# A Minibinder Against a Bacterial Selenium-Binding Protein

The starting design, a 65-residue minibinder, laid a sheet of strands across a largely hydrophobic surface of a bacterial selenium-binding protein.

Target sequence: MAHACCGPGYASPEVAMKAEREKILYTIALYTGTGIEEPDYLATIDVDPDSSTYSQVIHRLPMPYIGDELHHFGWNTCSSCHNDTSKSRRFLVIPGIRSSRIYIVDTADAKAPEIHKVIEPEEIREKTNLTAPHTVHCLADGHVMVSMLGDREGNGPGGFLLLDENFDIAGSYLLQIDCDTENGGLRINENFYVDFGQEPAGPSRAHEMRYPGGDSTSDIWV

Starting binder sequence: DPFDDDENLLFSMEQEFKSKGRRYYVETRLYEKDNKIYIKVTIKDEDGKKTIYYLVDGKLVGKER

Co-folded model of the target and the binder:
Amino acid sequence: MAHACCGPGYASPEVAMKAEREKILYTIALYTGTGIEEPDYLATIDVDPDSSTYSQVIHRLPMPYIGDELHHFGWNTCSSCHNDTSKSRRFLVIPGIRSSRIYIVDTADAKAPEIHKVIEPEEIREKTNLTAPHTVHCLADGHVMVSMLGDREGNGPGGFLLLDENFDIAGSYLLQIDCDTENGGLRINENFYVDFGQEPAGPSRAHEMRYPGGDSTSDIWV
Amino acid sequence: DPFDDDENLLFSMEQEFKSKGRRYYVETRLYEKDNKIYIKVTIKDEDGKKTIYYLVDGKLVGKER
């Protein structure tokens, strides 16, 4: 179940979001892999039982490209407990695993989100040698960590991409495995480390520890 | 020990890949604790030989065979 036809499903996000979110559900709808030449889109669903549009899709944000295969997505921040608008849950980070493109979507108008920034696969590959973004993890200091399944040629094990609070590439890890015949084993390439730019704060224990490995939609909605 | 503390685990993944005709299994675990990022990479080859790499804030701090 690494990929679902109509996105990760309304049931899974629904369970988590009943604790956090009463009015709006965001989910991914895929055309990639169906043979239909339309872009994937972010669907906005009204889940306010008192609304005249309850349980309806009230907005569709198509990506500007076809073939992304949008995947797990998440908020830019784990918490809004500081009332700091620069650190509020305003932006969704939405990876395209097939295209290696990453979209930043602004939800300031929660019922009509719009694209804020597109991080192109060429920039990611040039700066970090990484491809195939997969899961999204907000960090307490406002950075975002994105797991990456491949190197620039698409080969595992990939690594991690670090975005700062402006969604600029701030650092990366490239996990590159070489056979070291003299030592009879494997080694990690020196390019593994790239400057993070800022050390992460402690984890948001309540949100990050419950769904390791990729349920980015399960934690956080207001 | 942050490398074995699942309460701080942000991400884990297991992958299989081939290099030079041999298969490898790689487990990557990412932890965040006390403003630091910890990464544990476990590589197991097809002969069962296991190597573990420990990284803190992007720097290799330990290795086991």

On the binder's first strand, F11 lay against target H137, S147 and F160, while Q15 hydrogen-bonded to the target backbone. The following strands covered target F160, Y173, L175, I177, L186 and I188.

All structures and binding effects here are computational predictions that await experimental testing. Each candidate carried mutations in the binder and was compared with its parent, the best design up to that point.

## 1. D6I and K63M

Loop residue D6 and fifth-strand K63 had no stable target contacts. Replacing both with hydrophobic residues was predicted to diminish binding. No reliable binding arrangement emerged, and the parent's contacts did not explain why.

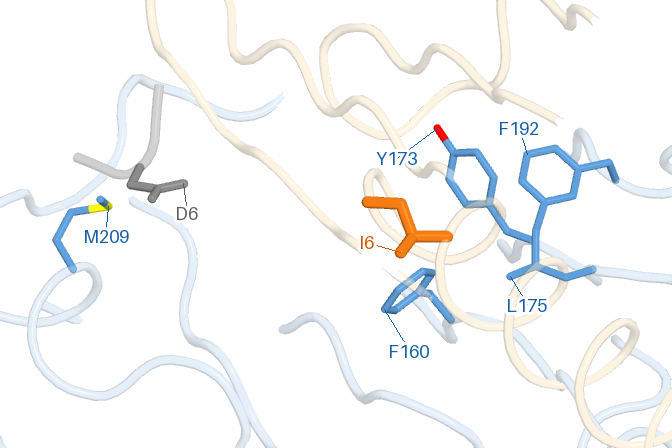
D6I is shown with target F160, Y173 and L175, with the old side chain gray, the new one orange and target residues blue. These views use one predicted model apiece and draw its polar contacts as dashes; the text goes by what most predictions agree on, which may be fewer bonds.

## 2. I37E, I39L and L55V

In the third strand, I37 touched target M145, and I39 met target F160 and Y173; fourth-strand L55 touched target F192. Predicted affinity fell, and the candidate could not be placed with confidence. A charge beside methionine may have been costly, as may reshaping the other two hydrophobic side chains.

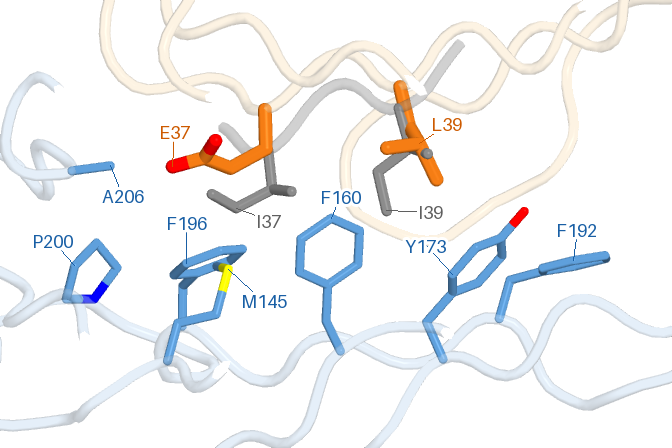
I37E and I39L appear with target M145, F160 and Y173.

## 3. Q15L and F17N

Q15 hydrogen-bonded to the backbone of target L149 and P157, and nearby F17 rested against target I177. These mutations were predicted to diminish binding, leaving no dependable model of the complex. Leucine cannot form side-chain hydrogen bonds and asparagine offers little nonpolar surface, so either could have contributed.

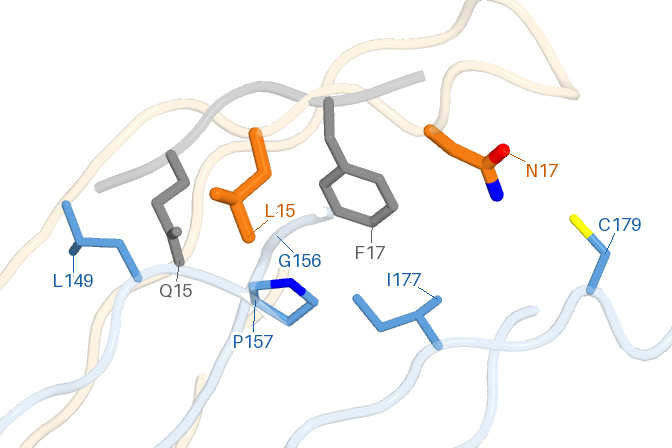
Q15L and F17N are shown with target L149, P157 and I177.

## 4. L10N, D34S and D57S

First-strand L10 grazed target H137, L139, P212 and G213. In the binder's loops, D34 brushed target P203, and D57 brushed target Y173, Y193 and P200. Predicted affinity dropped. The binding arrangement became uncertain, which such light contacts did little to explain, and the starting design remained the parent.

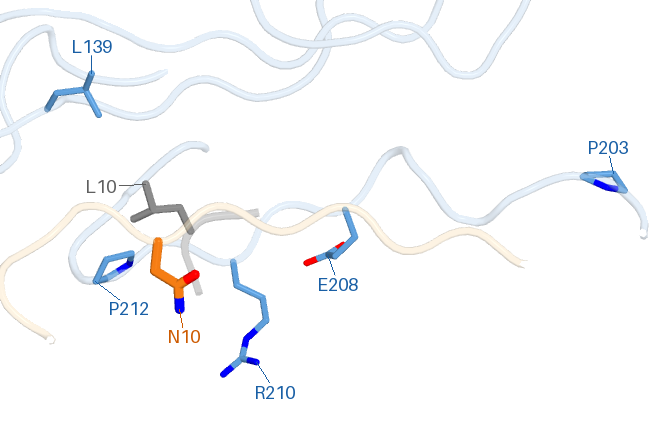
L10N is drawn with target L139, P203 and P212.

## 5. S12Q and Y53F

First-strand S12 had no lasting target contact, while fourth-strand Y53 lay against target R187 and I188. The pair was predicted to boost binding greatly and was carried forward.

The binder shifted, bringing F53 against target L186, while Q12 still had no steady partner. Binder F11 gained target V136, M145 and V146, although binder G58 lost its backbone hydrogen bond to target Y173. Removing the tyrosine hydroxyl may have suited the nonpolar surroundings, but neither mutation was tested alone.

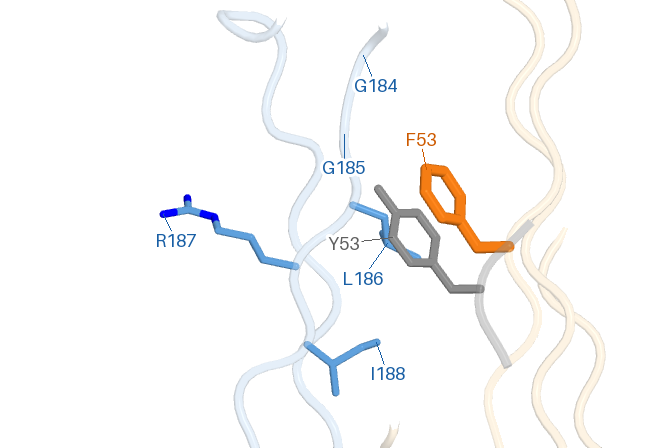
Y53F is shown with target L186, R187 and I188.

## 6. F17Y and V41I

F17 contacted target I177, and third-strand V41 only skimmed target L175. With both slightly enlarged, predicted affinity fell sharply, and no trustworthy placement was found. The added hydroxyl may have lacked a partner, or the extra methyl group may have lacked room.

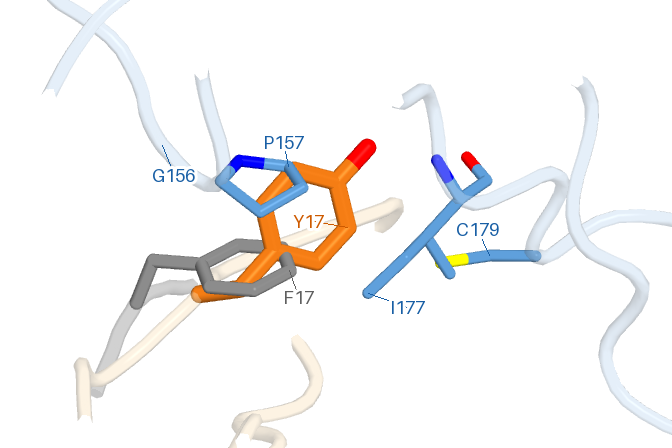
F17Y appears with target G156, P157 and I177.

## 7. L10I, M13L and T28A

On the first strand, L10 touched target H137, and M13 reached target S147, L149 and F160. Second-strand T28 met target F160 and L175. The combination was predicted to diminish binding severely and gave no reliable complex. Branched leucine may have fitted less well than flexible methionine, while alanine is both smaller and less strand-favoring than threonine.

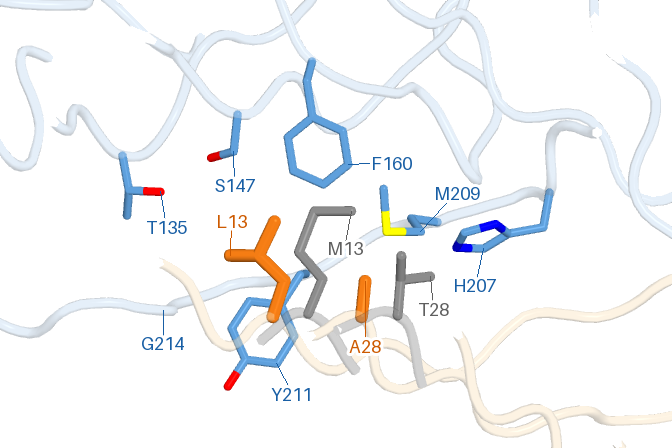
M13L and T28A are shown with target S147 and F160.

## 8. E7D, L9F and Q15N

Loop residues E7 and L9 had no steady contacts in this parent. Q15 touched target P157 and hydrogen-bonded to the backbone of target L149 and P157. Predicted affinity rose, and the candidate became the parent.

N15 kept those interactions and added target G156, whereas D7 and F9 found no regular partners. As the binder shifted, its E16 formed a backbone-to-backbone hydrogen bond with target G156, and its S19 bonded to target D178. Binder M13 traded target S147 for G159. The shorter amide may have drawn the strand closer, though its effect was not isolated.

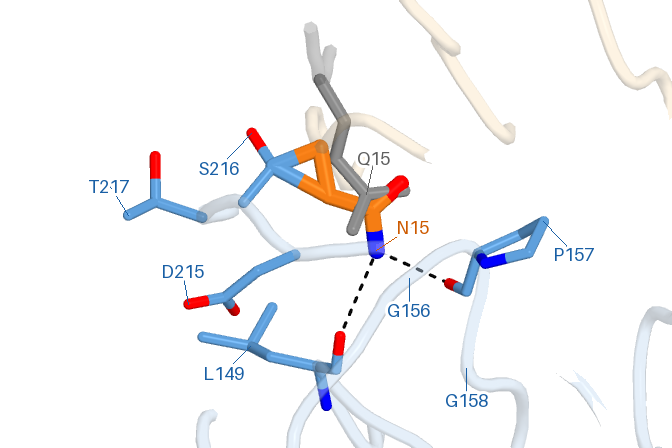
Q15N is drawn with target L149, G156 and P157.

## 9. Q12I, K20E and T28A

Q12 lacked a stable partner, loop residue K20 touched target C179, and T28 contacted target F160 and L175. Together the mutations were predicted to diminish binding.

I12 made no steady contact, E20 retained target C179, and A28 kept only target F160. Binder L10, M13 and N15 gained contacts, but F11 lost target V146, M13 lost target G159, and E16 lost its backbone hydrogen bond. Those losses may have outweighed the gains.

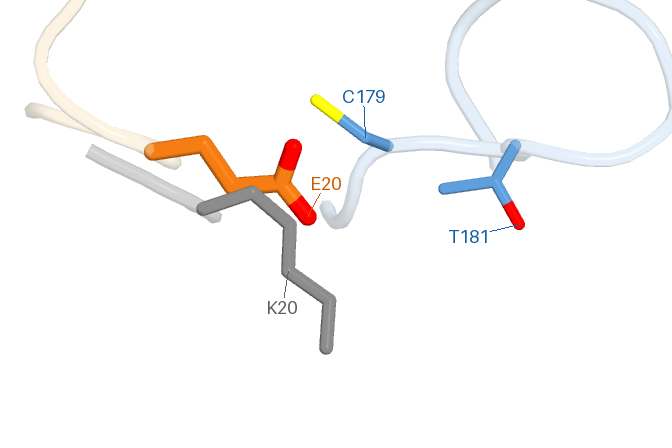
K20E is shown with target C179 and T181.

## 10. F11Y, Q12F and L55I

F11 nestled among target T135, V136, H137, M145, V146, S147 and F160. Q12 had no steady partner, and L55 touched target I188 and F192. Predicted affinity fell steeply, with no convincing placement. A hydroxyl might have been hard to accommodate in F11's enclosed site, although the other mutations could also have been responsible.

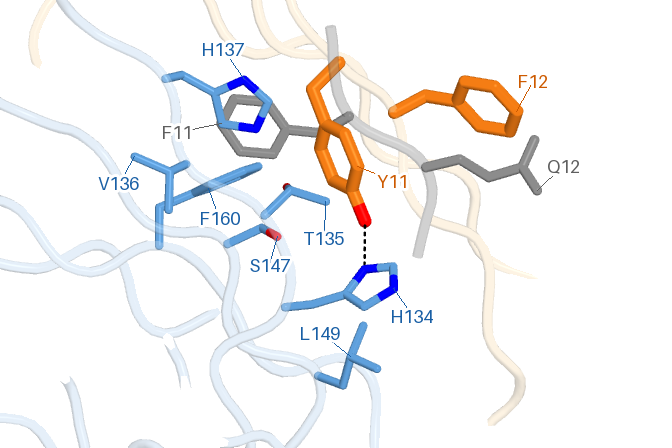
F11Y and Q12F appear with target V136, H137, S147 and F160.

## 11. K20E and I43V

K20 touched target C179, and third-strand I43 contacted target I177 and L186. This pair was predicted to boost binding, and both mutations were kept.

E20 stayed against target C179, and V43 retained only target L186. Binder T28 and V41 both lost target L175, so the contacts did not explain the gain. K20E had also appeared in candidate 9, with the opposite outcome, suggesting that the accompanying mutations mattered.

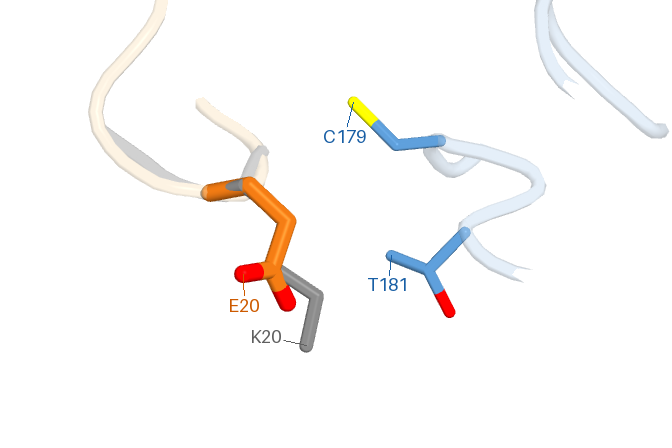
K20E is drawn with target C179 and T181.

## 12. M13Y and L60Y

M13 lay against target L149, G159 and F160, and fifth-strand L60 against target I188 and E190. With two tyrosines, predicted affinity fell markedly.

Y13 exchanged target L149 for S147 and hydrogen-bonded to the backbone of target G159; Y60 kept only target I188. The binder moved, separating its F11 from target V136, N15 from target G156, and E32 from target L139. The bulky rings may have disturbed more than the new bond repaid.

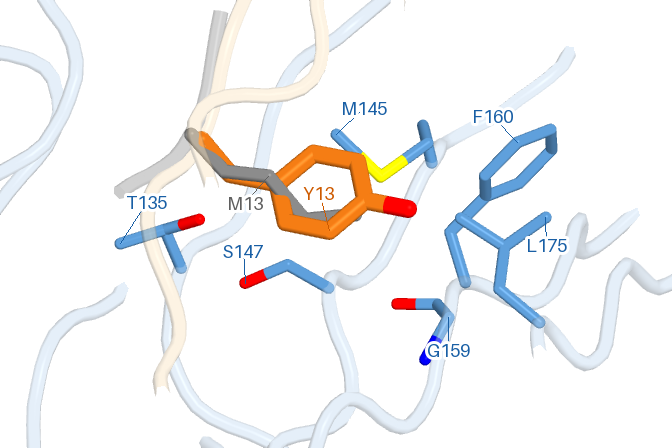
M13Y is shown with target S147, G159 and F160.

## 13. F17L and I39N

F17 covered target G156, P157 and I177, while I39 met target F160 and Y173. The mutations were predicted to diminish binding greatly, and the docking arrangement was unresolved. Leucine lacks the flat ring that can lie against glycine and proline, and asparagine probably suited the aromatic patch poorly.

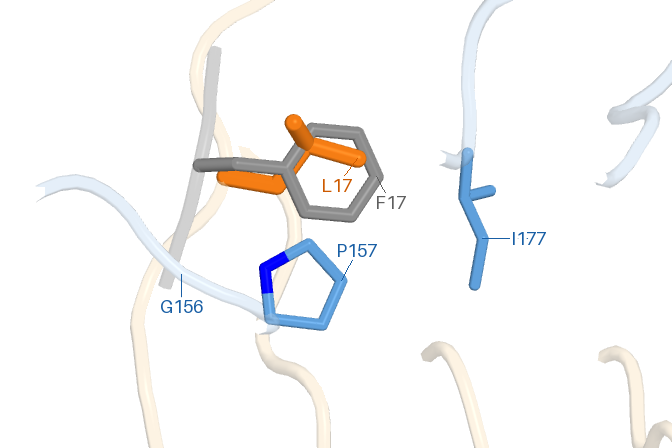
F17L appears with target G156, P157 and I177.

## 14. S19V, E20I and I37M

First-strand S19 hydrogen-bonded to target D178 and the backbone of target C179, a residue E20 also touched. I37 contacted target L139, M145 and Y173. Predicted affinity dropped substantially.

V19 touched both of serine's partners without hydrogen bonding, I20 only grazed target C179, and M37 had no steady contact. In the shifted complex, binder L10 lost target H137, and binder F11 lost target T135 and V136. Losing both polar anchoring and isoleucine's fit plausibly loosened the sheet.

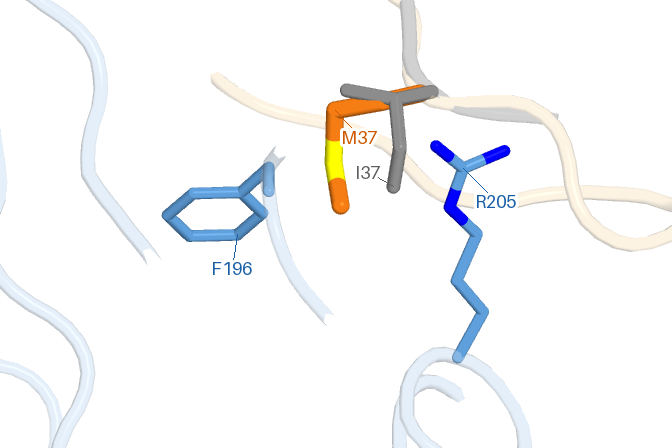
I37M is drawn with target F196 and R205.

## 15. M13S, N15V and L30W

M13 touched target L149, G159 and F160; N15 bonded to the backbone of target L149 and P157; second-strand L30 met target M145 and F160. This candidate was predicted to diminish binding severely and had no dependable placement. Serine gave up nonpolar surface, valine removed the amide, and tryptophan may have been too large.

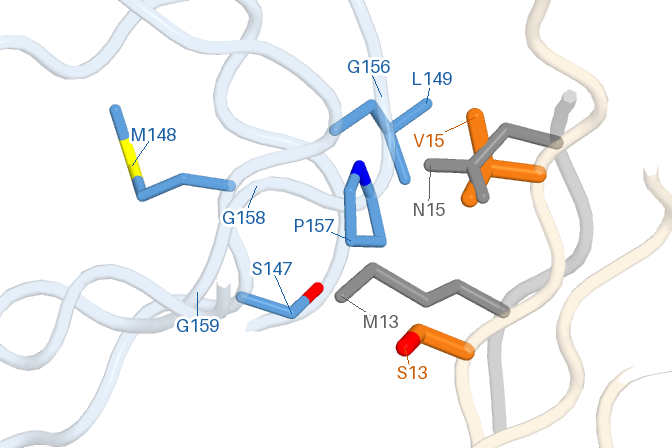
M13S and N15V are shown with target L149, P157 and G159.

## What the target favored

Candidate 11 was the best design overall, carrying E7D, L9F, S12Q, Q15N, K20E, I43V and Y53F. Its interface was modelled with confidence, and its predicted affinity was far above that of the starting design.

Final binder sequence: DPFDDDDNFLFQMENEFKSEGRRYYVETRLYEKDNKIYIKVTVKDEDGKKTIFYLVDGKLVGKER

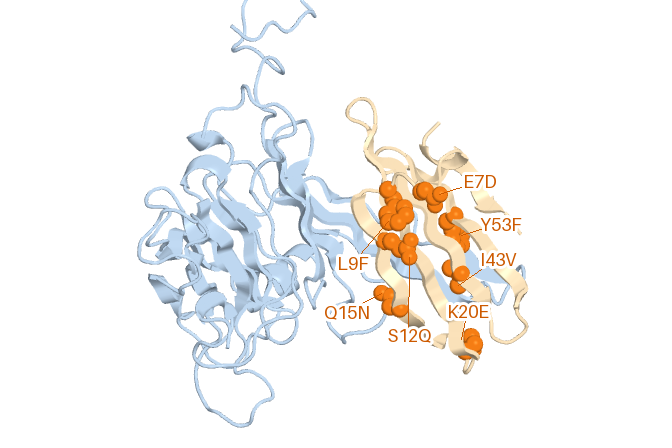
The final complex shows the target in pale blue, the binder in pale orange and side chains changed from the start as orange spheres.

Because mutations always came in groups, single-position preferences remain inferences. The predictions favored a hydrophobic binder face around target M145, F160 and Y173, formed by phenylalanine at 11, flexible methionine at 13, threonine at 28, leucine at 30, and isoleucines at 37 and 39. Binder F17 covered target P157 and I177, while binder V43, F53, L55 and L60 covered the region of target L186, I188 and F192.

The predictions also favored small polar side chains on the binder's first strand: asparagine at 15 for the backbone of target L149 and P157, and serine at 19 for target D178 and C179. They disfavored combinations that made these positions nonpolar, introduced charge or polarity at 37 or 39, placed large rings at 13 or 30, or replaced phenylalanine at 11 or 17, even with tyrosine.